Redesigning a minibinder against a Butyrivibrio transcriptional regulator

The target was a helix-turn-helix transcriptional regulator from an unclassified Butyrivibrio.

Target sequence: MFDILGRITELRNERGWSVYRLAKNAKIPQSSMATWYNKELAPPMEAIEKMCMAFGITLAEFFEEKHTDNAETLLAKHRKLADLSQEELAKRAGISVESICAYEQGKRDISRAQYRIVKRLASVLECNADDIVENS

Starting binder sequence: SRRRRRRILAAARALARALLRSRGDDDRLDDVEDAIDDYDDNPGNYRAQQRLVVILVRLVDDIRASDPDDDERANIRDLLYAAYEINQL

Co-folded model of the target and the binder:
Amino acid sequence: MFDILGRITELRNERGWSVYRLAKNAKIPQSSMATWYNKELAPPMEAIEKMCMAFGITLAEFFEEKHTDNAETLLAKHRKLADLSQEELAKRAGISVESICAYEQGKRDISRAQYRIVKRLASVLECNADDIVENS
Amino acid sequence: SRRRRRRILAAARALARALLRSRGDDDRLDDVEDAIDDYDDNPGNYRAQQRLVVILVRLVDDIRASDPDDDERANIRDLLYAAYEINQL
Repeated sequence: MFDILGRITELRNERGWSVYRLAKNAKIPQSSMATWYNKELAPPMEAIEKMCMAFGITLAEFFEEKHTDNAETLLAKHRKLADLSQEELAKRAGISVESICAYEQGKRDISRAQYRIVKRLASVLECNADDIVENS
Repeated sequence: SRRRRRRILAAARALARALLRSRGDDDRLDDVEDAIDDYDDNPGNYRAQQRLVVILVRLVDDIRASDPDDDERANIRDLLYAAYEINQL
């Protein structure tokens, strides 16, 4: 499933917009934005259209993954910098290989992972937790 | 569900056919139908799902930009909702 909230977060971070600023620019109630983020709900299509107008992009551009998605998640980048396989990272962090794969493919959002999981990954990779959590 | 997925895909196919056949764009229709078939054959495949959503939304964007008549306006609205539903599957 395409991560609509993750894409919105990426687009607003590129512009330096808070959730409040995005809601104001897109003419969306603050409470609606808060509800979608807090409950991890996909906004309705009408809200996505308003946000795209505020961002200055087309709907197609919204649903396209950026070319940097071919490059990697931050977790994958730091794992490769540490010269570890997914299996080696999983073993040393005490986390299943399936979970590592899911985080690296973007199928599971590492920004919503338990803090202790992120901290263990960062410790093995000799980096900060902030280095492997995407801005959201 | 499999039944809901196939119903949504059938609707998307019918809408794309209506839009693209009336405009004589058979090559693009082949691309849309291929993307539908690829996803329907592999419904757990994120890339196939995402590729289909993008193809449908791009078609909606392109028809909106190319002076649609009233029937086309209704069809692209329905197609956009179908793309959204596919994304939620």

All structures and binding outcomes here were computed, with no experimental measurements behind them.

Round 1 applied p.Tyr81Leu + p.Tyr84Leu to the starting binder, which served as the template until a variant bettered it. In the binder's fourth helix, Tyr81 had hydrogen-bonded to target Glu46, while Tyr84 had bonded to the backbone of target Pro43 and rested against Pro44, Met45 and Ile48. The predicted binding outcome, compared with the template, was a loss. Both leucines reached target Met45, and Leu84 also met Phe63, but these greasy contacts apparently could not replace the rings and their hydrogen bonds.

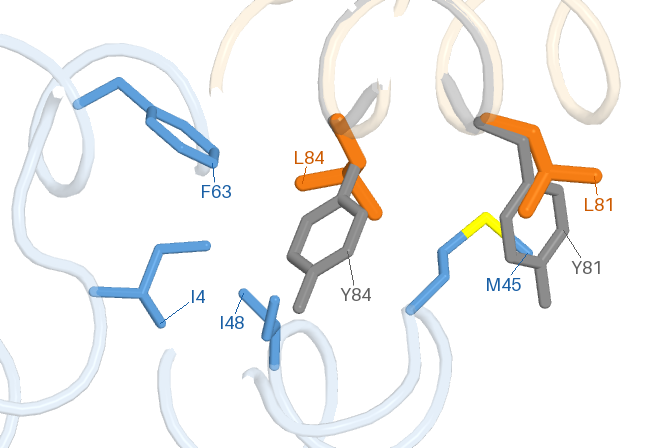
The p.Tyr81Leu + p.Tyr84Leu changes, with the old binder overlaid on the new pose, old side chains gray, new ones orange, and target Ile4, Met45, Ile48 and Phe63 blue. Only one of the repeated predictions is pictured each time, with dashes for its possible hydrogen bonds; the text counts only contacts that most of the models share.

Round 2 tried p.Arg58Glu + p.Arg77Ala. Arg58, in the binder's third helix, had formed a salt bridge with target Glu64; binder Arg77 had no lasting partner. The modelled interaction was weakened. The variant could not be placed reliably on the target, but putting a negative charge near Glu64 plausibly turned attraction into repulsion.

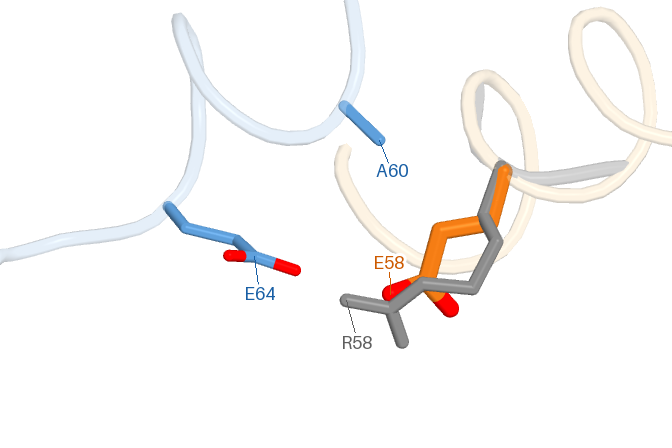
The p.Arg58Glu change, overlaid on the earlier pose beside target Ala60 and Glu64.

Round 3 introduced p.Arg58Leu + p.Leu80Ile, replacing the same bridging arginine and a fourth-helix leucine that lay against target Met45 and Leu59. Predicted affinity was lower than the template's. No dependable bound structure emerged, so the cost could have come from the missing salt bridge, isoleucine's different shape, or both.

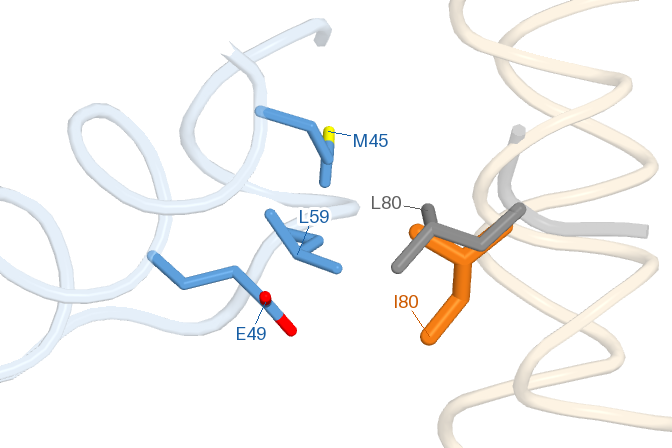
The p.Leu80Ile change beside target Met45, Glu49 and Leu59.

Round 4 tested p.Gln49Leu + p.Tyr81Gly. Binder Gln49 had only grazed target Met1, whereas Tyr81 had leaned on and bonded to target Glu46. Computed affinity decreased relative to the template. Leu49 merely brushed target Met1 and Phe2, and Gly81 held no stable contact. Losing the tyrosine seemed the likelier cause, particularly as glycine also tends to destabilize helices.

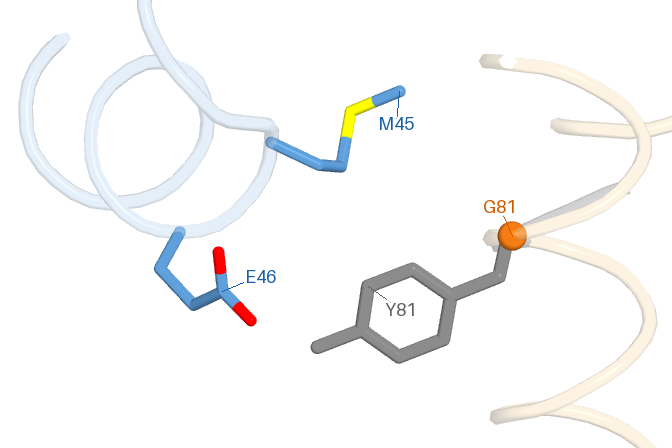
The p.Tyr81Gly change with target Met45 and Glu46.

Round 5 brought p.Gln50Arg + p.Leu80Gln. Binder Gln50 had rested on target Phe2 and hydrogen-bonded to the Phe63 backbone; Leu80 had touched target Met45 and Leu59. The predicted outcome was a wash, and the template stayed. Both new residues kept those contacts, and Gln80 added a hydrogen bond to target Glu49, while packing elsewhere was partly gained and partly lost. Their flexible side chains could probably do much the same work as the originals.

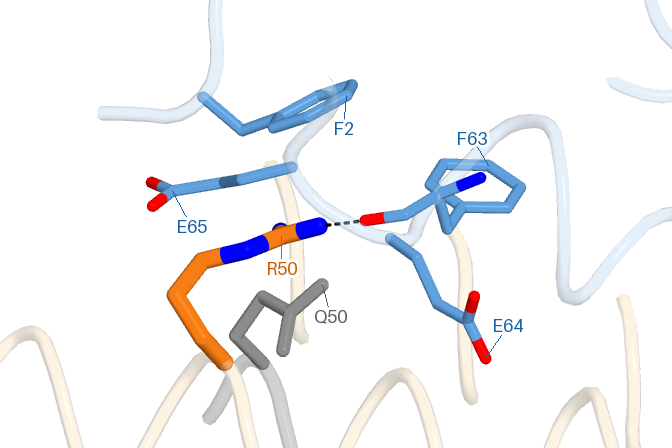
The p.Gln50Arg change among target Phe2, Phe63, Glu64 and Glu65.

Round 6 made p.Val53Ala + p.Tyr84Phe. Binder Val53 had sat against target Phe63, and Tyr84 had bonded to the target's Pro43 backbone. In this variant, the predicted interaction was greatly weakened. No trustworthy pose was found. Phenylalanine lacks tyrosine's hydrogen-bonding hydroxyl and alanine offers less packing surface than valine, so either change could have been responsible.

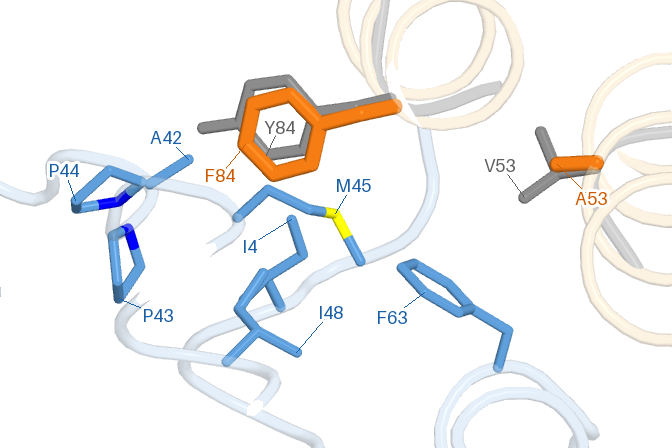
The p.Val53Ala + p.Tyr84Phe changes, overlaid on the earlier pose near target Pro43, Met45, Ile48 and Phe63.

Round 7 tried p.Arg58Met + p.Gln88Leu. Binder Arg58 had paired with target Glu64, while Gln88 had skimmed target Met1, Ile4 and Ala42. Modelled affinity was lower than the template's. Met58 scarcely reached target Ala60, and Leu88 remained peripheral. Binder Tyr84 gained packing on target Ile4 and Phe63, apparently too little to repay the lost salt bridge.

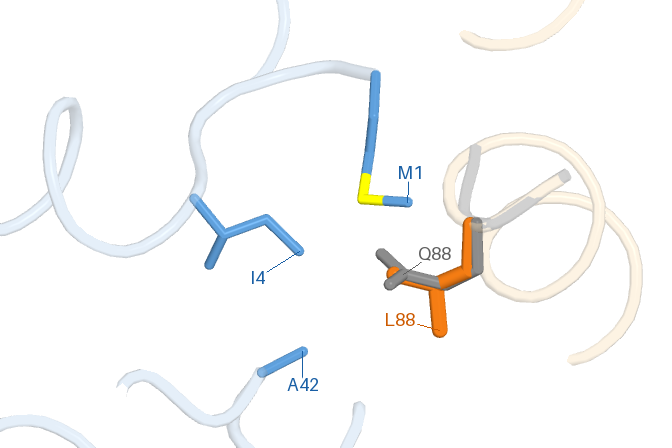
The p.Gln88Leu change near target Met1, Ile4 and Ala42, with the old binder overlaid on the new pose.

Round 8 introduced p.Gly44Asn + p.Asn87Ala. Binder Gly44 lay in a loop without a steady partner, and Asn87, in the fourth helix, had lightly touched target Met1, Phe2, Ile4 and Phe63. Predicted affinity increased greatly, and this variant became the template.

Asn44 still made no lasting contact, but the backbone of Ala87 hydrogen-bonded to that of target Phe2. Binder Tyr84 gained packing on target Ile4 and Phe63, and binder Gln88 on Ile4, while binder Tyr46 let go of Met1 and Phe2. A small, helix-favoring alanine may have let the chains approach more closely, although the loop change could also have contributed.

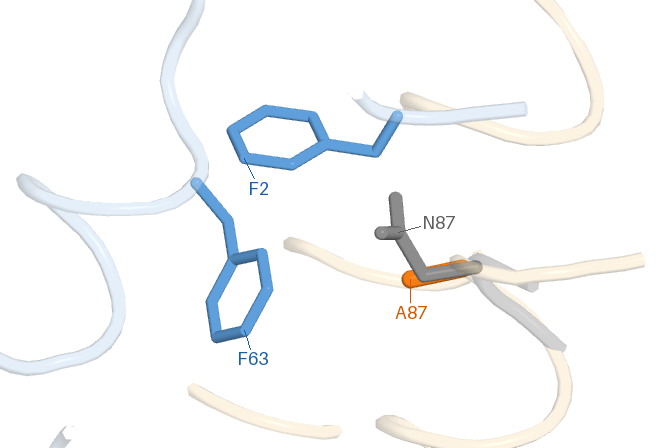
The p.Asn87Ala change beside target Phe2 and Phe63, with the old binder overlaid on the new pose.

Round 9 tested p.Tyr84Gln + p.Leu89Pro. Binder Tyr84 had nestled among target Ile4, Met45, Ile48 and Phe63 while bonding to Pro43; the binder's terminal Leu89 had grazed Met1. The computed outcome against the new template was a large loss. The complex could not be modelled with confidence, but removing a ring from such hydrophobic surroundings seemed the likeliest explanation.

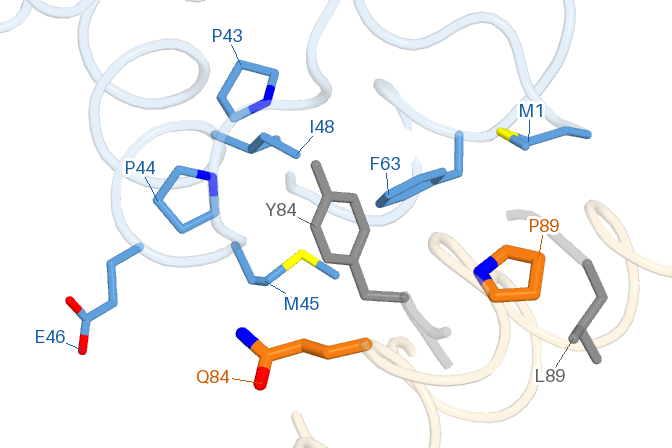
The p.Tyr84Gln + p.Leu89Pro changes with target Met1, Pro43, Met45, Ile48 and Phe63.

Round 10 made p.Tyr46Asn + p.Val54Ile in the third helix. Tyr46 had touched and hydrogen-bonded to target Glu65, and Val54 had lain against target Phe63 and Glu64. The predicted interaction was roughly preserved, so neither change was kept. Ile54 held the same partners, Asn46 brushed target Met1, and binder Gln49 gained a bond to the Met1 backbone, perhaps offsetting the one lost.

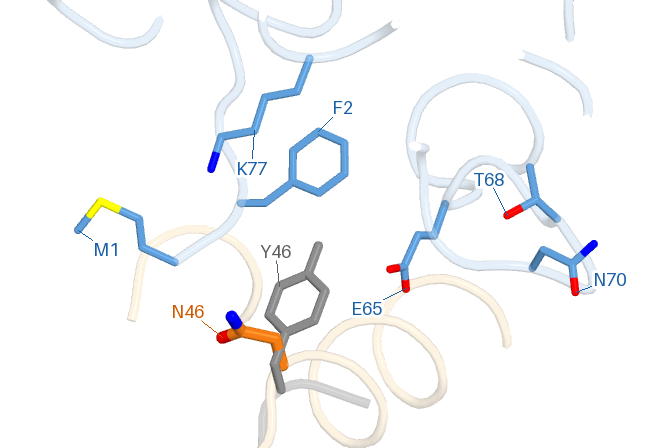
The p.Tyr46Asn change near target Met1, Phe2 and Glu65.

Round 11 brought p.Tyr46Glu + p.Gln49Arg, replacing the tyrosine bonded to target Glu65 and the glutamine that skimmed target Met1. Expected affinity was similar, and the template stayed. Glu46 hydrogen-bonded to the Met1 backbone and Arg49 settled against that residue. This edge of the interface seemed able to trade contacts with little consequence.

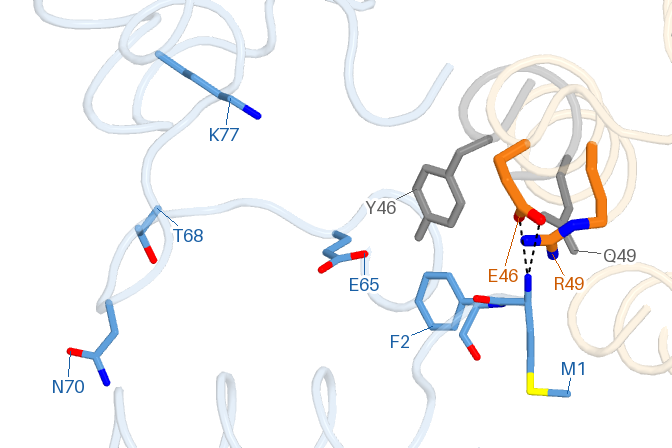
The p.Tyr46Glu + p.Gln49Arg changes near target Met1, Phe2 and Glu65.

Round 12 tried p.Asn45Leu + p.Tyr84Thr. The binder's loop residue Asn45 had no regular partner, while Tyr84 had occupied the hydrophobic site beside target Pro43. Predicted affinity decreased sharply. Leu45 stayed unengaged, and Thr84 hardly reached target Ile4, Met45, Ile48 and Phe63. Threonine was probably too short for the site, and a new bond from binder Gln88 to the target's Phe2 backbone did not compensate.

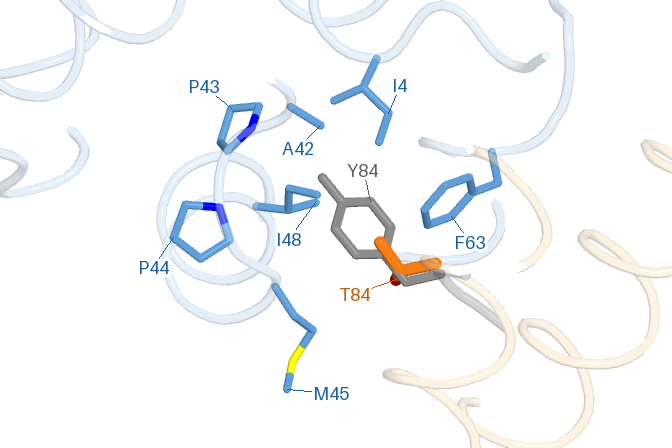
The p.Tyr84Thr change among target Ile4, Pro43, Met45, Ile48 and Phe63.

Round 13 introduced p.Gln50Met + p.Arg58Leu. Binder Gln50 had touched target Phe2 and bonded to the Phe63 backbone; in this template, Arg58 only grazed target Ala60. The predicted binding outcome was a gain, and both changes entered the template.

Met50 lay against target Phe2 and Phe63, and Leu58 against Ala60, although the hydrogen bonds from binder positions 50 and 61 to the target backbone disappeared. Added hydrophobic packing probably outweighed them. The p.Arg58Leu change had also appeared in the unsuccessful round 3, but there it had a different companion and removed a salt bridge, which suggested that its value depended on context.

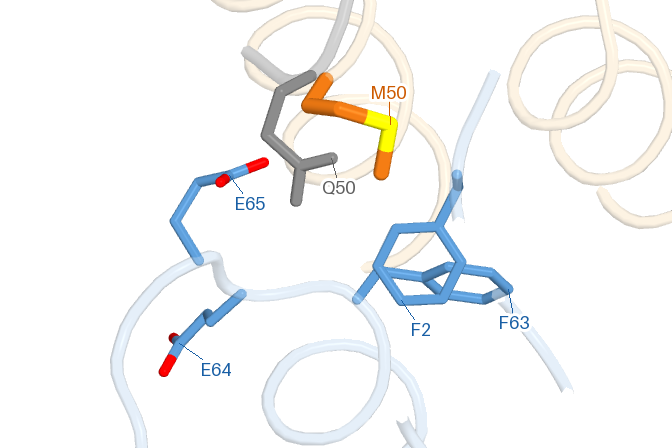
The p.Gln50Met change among target Phe2, Phe63, Glu64 and Glu65.

Round 14 tested p.Leu80Tyr + p.Gln88Arg. Binder Leu80 had fitted against target Met45, Glu49 and Leu59, and Gln88 against target Ile4. The modelled interaction was greatly weakened. Tyr80 additionally reached target Phe63 and Arg88 reached Ala42, but binder Tyr46 and Tyr81 lost their packing on target Glu65 and Glu46, respectively. The bulky ring may have shifted the binder at the expense of other contacts.

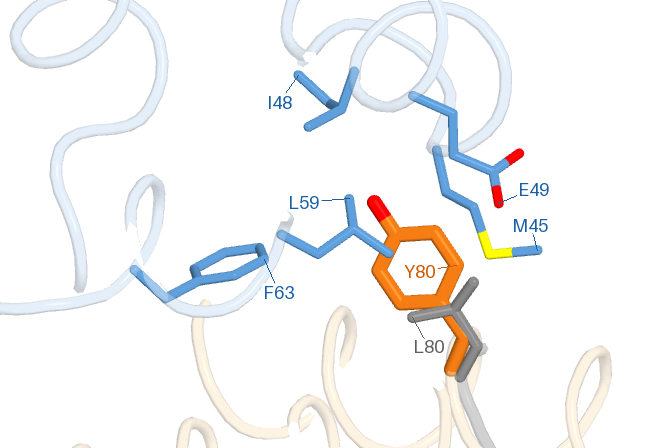
The p.Leu80Tyr change among target Met45, Ile48, Glu49, Leu59 and Phe63.

Round 15 made p.Ala48Arg + p.Leu80Ile. Binder Ala48 had no persistent contact, while Leu80 had touched target Met45, Glu49 and Leu59. Computed affinity was lower than the template's. Arg48 found no partner either, and Ile80 kept Met45 and Leu59 but lost Glu49. Isoleucine branches closer to the backbone than leucine, which probably suited this helical site less well.

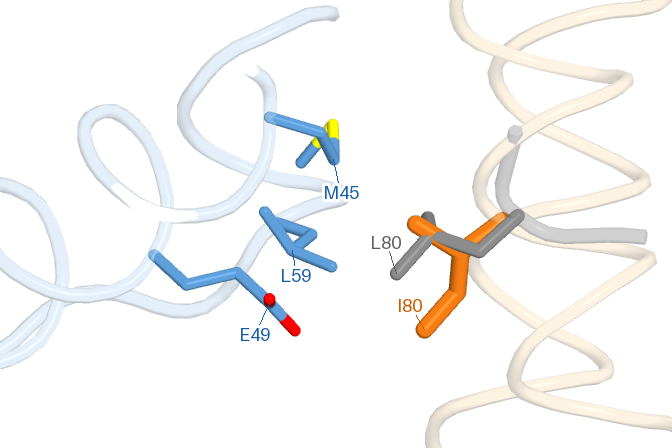
The p.Leu80Ile change with target Met45, Glu49 and Leu59.

Round 16 combined p.Val57Ala + p.Leu80Ile. Binder Val57 had covered target Leu59, Ala60 and Phe63, sharing Leu59 with binder Leu80. Predicted affinity decreased relative to the template. Ala57 no longer reached Phe63, and Ile80 again lost target Glu49. Binder Asp61 gained hydrogen bonds to target Thr58 and the Leu59 backbone, but these apparently could not make up for the thinner packing.

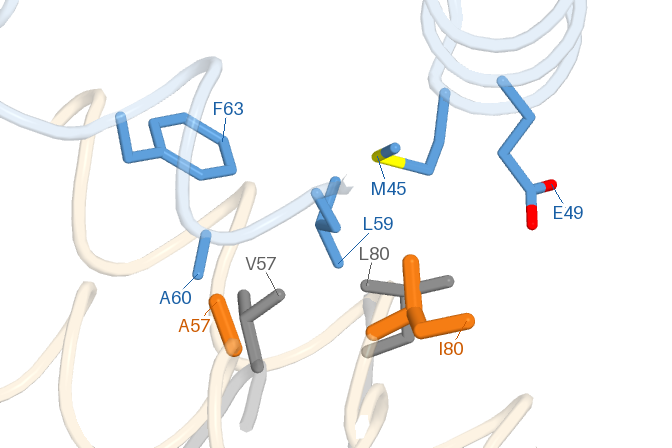
The p.Val57Ala + p.Leu80Ile changes beside target Met45, Glu49, Leu59, Ala60 and Phe63.

Round 17 tried p.Leu58Thr + p.Ala87Tyr. Binder Leu58 had rested on target Ala60, while Ala87 had touched target Phe63 and bonded backbone to backbone with Phe2. The modelled outcome was a large loss. Thr58 only brushed Ala60. Tyr87 spread over target Met1, Phe2 and Ile4, still bonding to the Phe2 backbone, but binder Tyr81 lost its packing on target Met45, and binder Gln88 on Ile4. Crowding at position 87 and poorer coverage at 58 were both plausible causes.

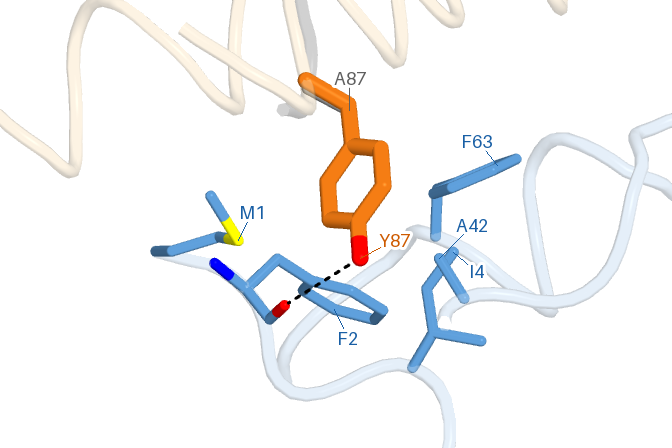
The p.Ala87Tyr change near target Met1, Phe2, Ile4 and Phe63, with the old binder overlaid on the new pose.

Round 18 brought p.Gln49Asn + p.Leu80Tyr. Binder Gln49 had skimmed target Met1, and Leu80 had sat against target Met45, Glu49 and Leu59. The predicted interaction was much weakened. Asn49 had no stable contact. Tyr80 kept the leucine's partners and bonded to the Met45 backbone, and binder Asp61 gained bonds to the target backbone. However, binder Tyr81 lost its hold on target Glu46, and binder Tyr46 its packing on Glu65. The resemblance to round 14 suggested that tyrosine was too large here.

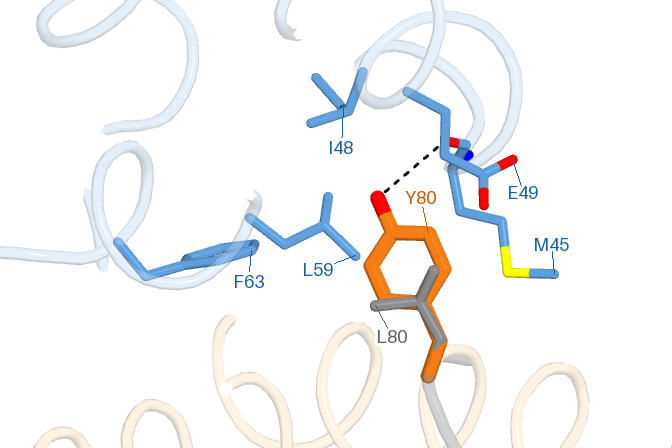
The p.Leu80Tyr change near target Met45, Glu49 and Leu59, with the old binder overlaid on the new pose.

Round 19 tested p.Tyr46Gln + p.Tyr81Trp. Binder Tyr46 had lain against target Met1, Phe2 and Glu65, while Tyr81 had touched target Met45 and hydrogen-bonded to Glu46. Expected affinity was lower than the template's. Gln46 only grazed Met1 and Phe2, and Trp81 scarcely met Glu46. Because position 46 had tolerated earlier substitutions, losing Tyr81 seemed the likelier cause.

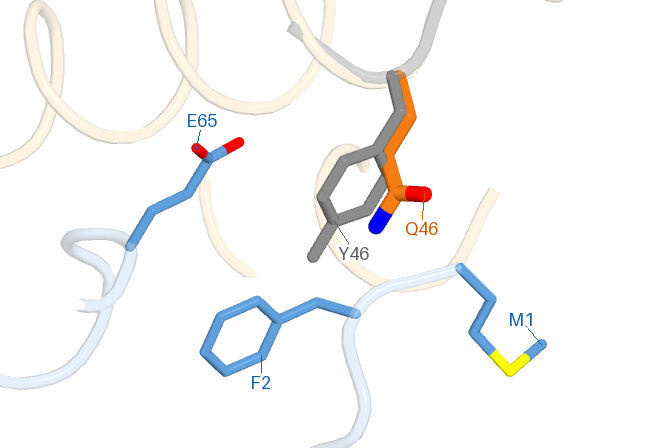
The p.Tyr46Gln change beside target Met1, Phe2 and Glu65.

The best design was the template from round 13, carrying p.Gly44Asn + p.Gln50Met + p.Arg58Leu + p.Asn87Ala. It was predicted to bind far better than the starting binder, and its interface was modelled with confidence.

Final binder sequence: SRRRRRRILAAARALARALLRSRGDDDRLDDVEDAIDDYDDNPNNYRAQMRLVVILVLLVDDIRASDPDDDERANIRDLLYAAYEIAQL

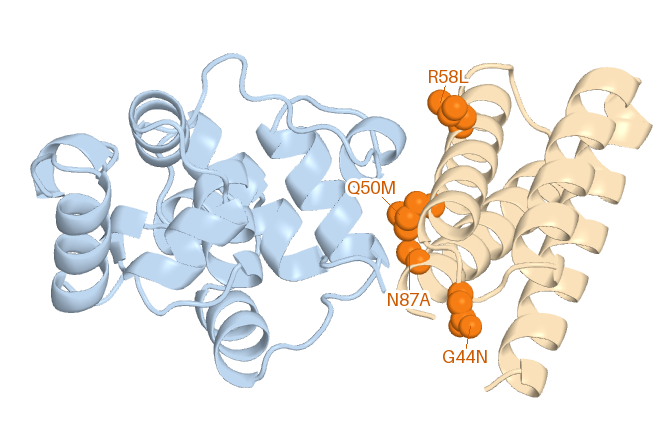
The whole final complex, with the target pale blue, the binder pale orange, and side chains that differ from the start as orange spheres.

Overall, the predictions favored a binder whose third and fourth helices covered the target's hydrophobic surface around Phe2, Ile4, Met45, Ile48, Leu59 and Phe63. Since changes always came in pairs, preferences at single positions remained inferences. On the binder's fourth helix, the models favored tyrosine at 84, combining ring packing with a bond to the target's Pro43 backbone, and tyrosine at 81, bonding to target Glu46. Position 80 suited a medium-sized side chain such as leucine, with glutamine apparently tolerated, and position 87 suited a small alanine close to the target's Phe2 backbone.

On the binder's third helix, the predictions favored nonpolar side chains: methionine at 50 against target Phe2 and Phe63, valines at 53, 54 and 57 around Phe63, and leucine at 58 on target Ala60 once the salt bridge there had lapsed. Binder Arg64 paired with target Glu49 but was never varied, while binder positions 46 and 49 seemed more forgiving. The predictions argued against replacing the tyrosines at 81 and 84, trimming the valines at 53 and 57, placing a negative charge at 58, using isoleucine at 80, or putting a large ring at 80 or 87, even where it made new contacts.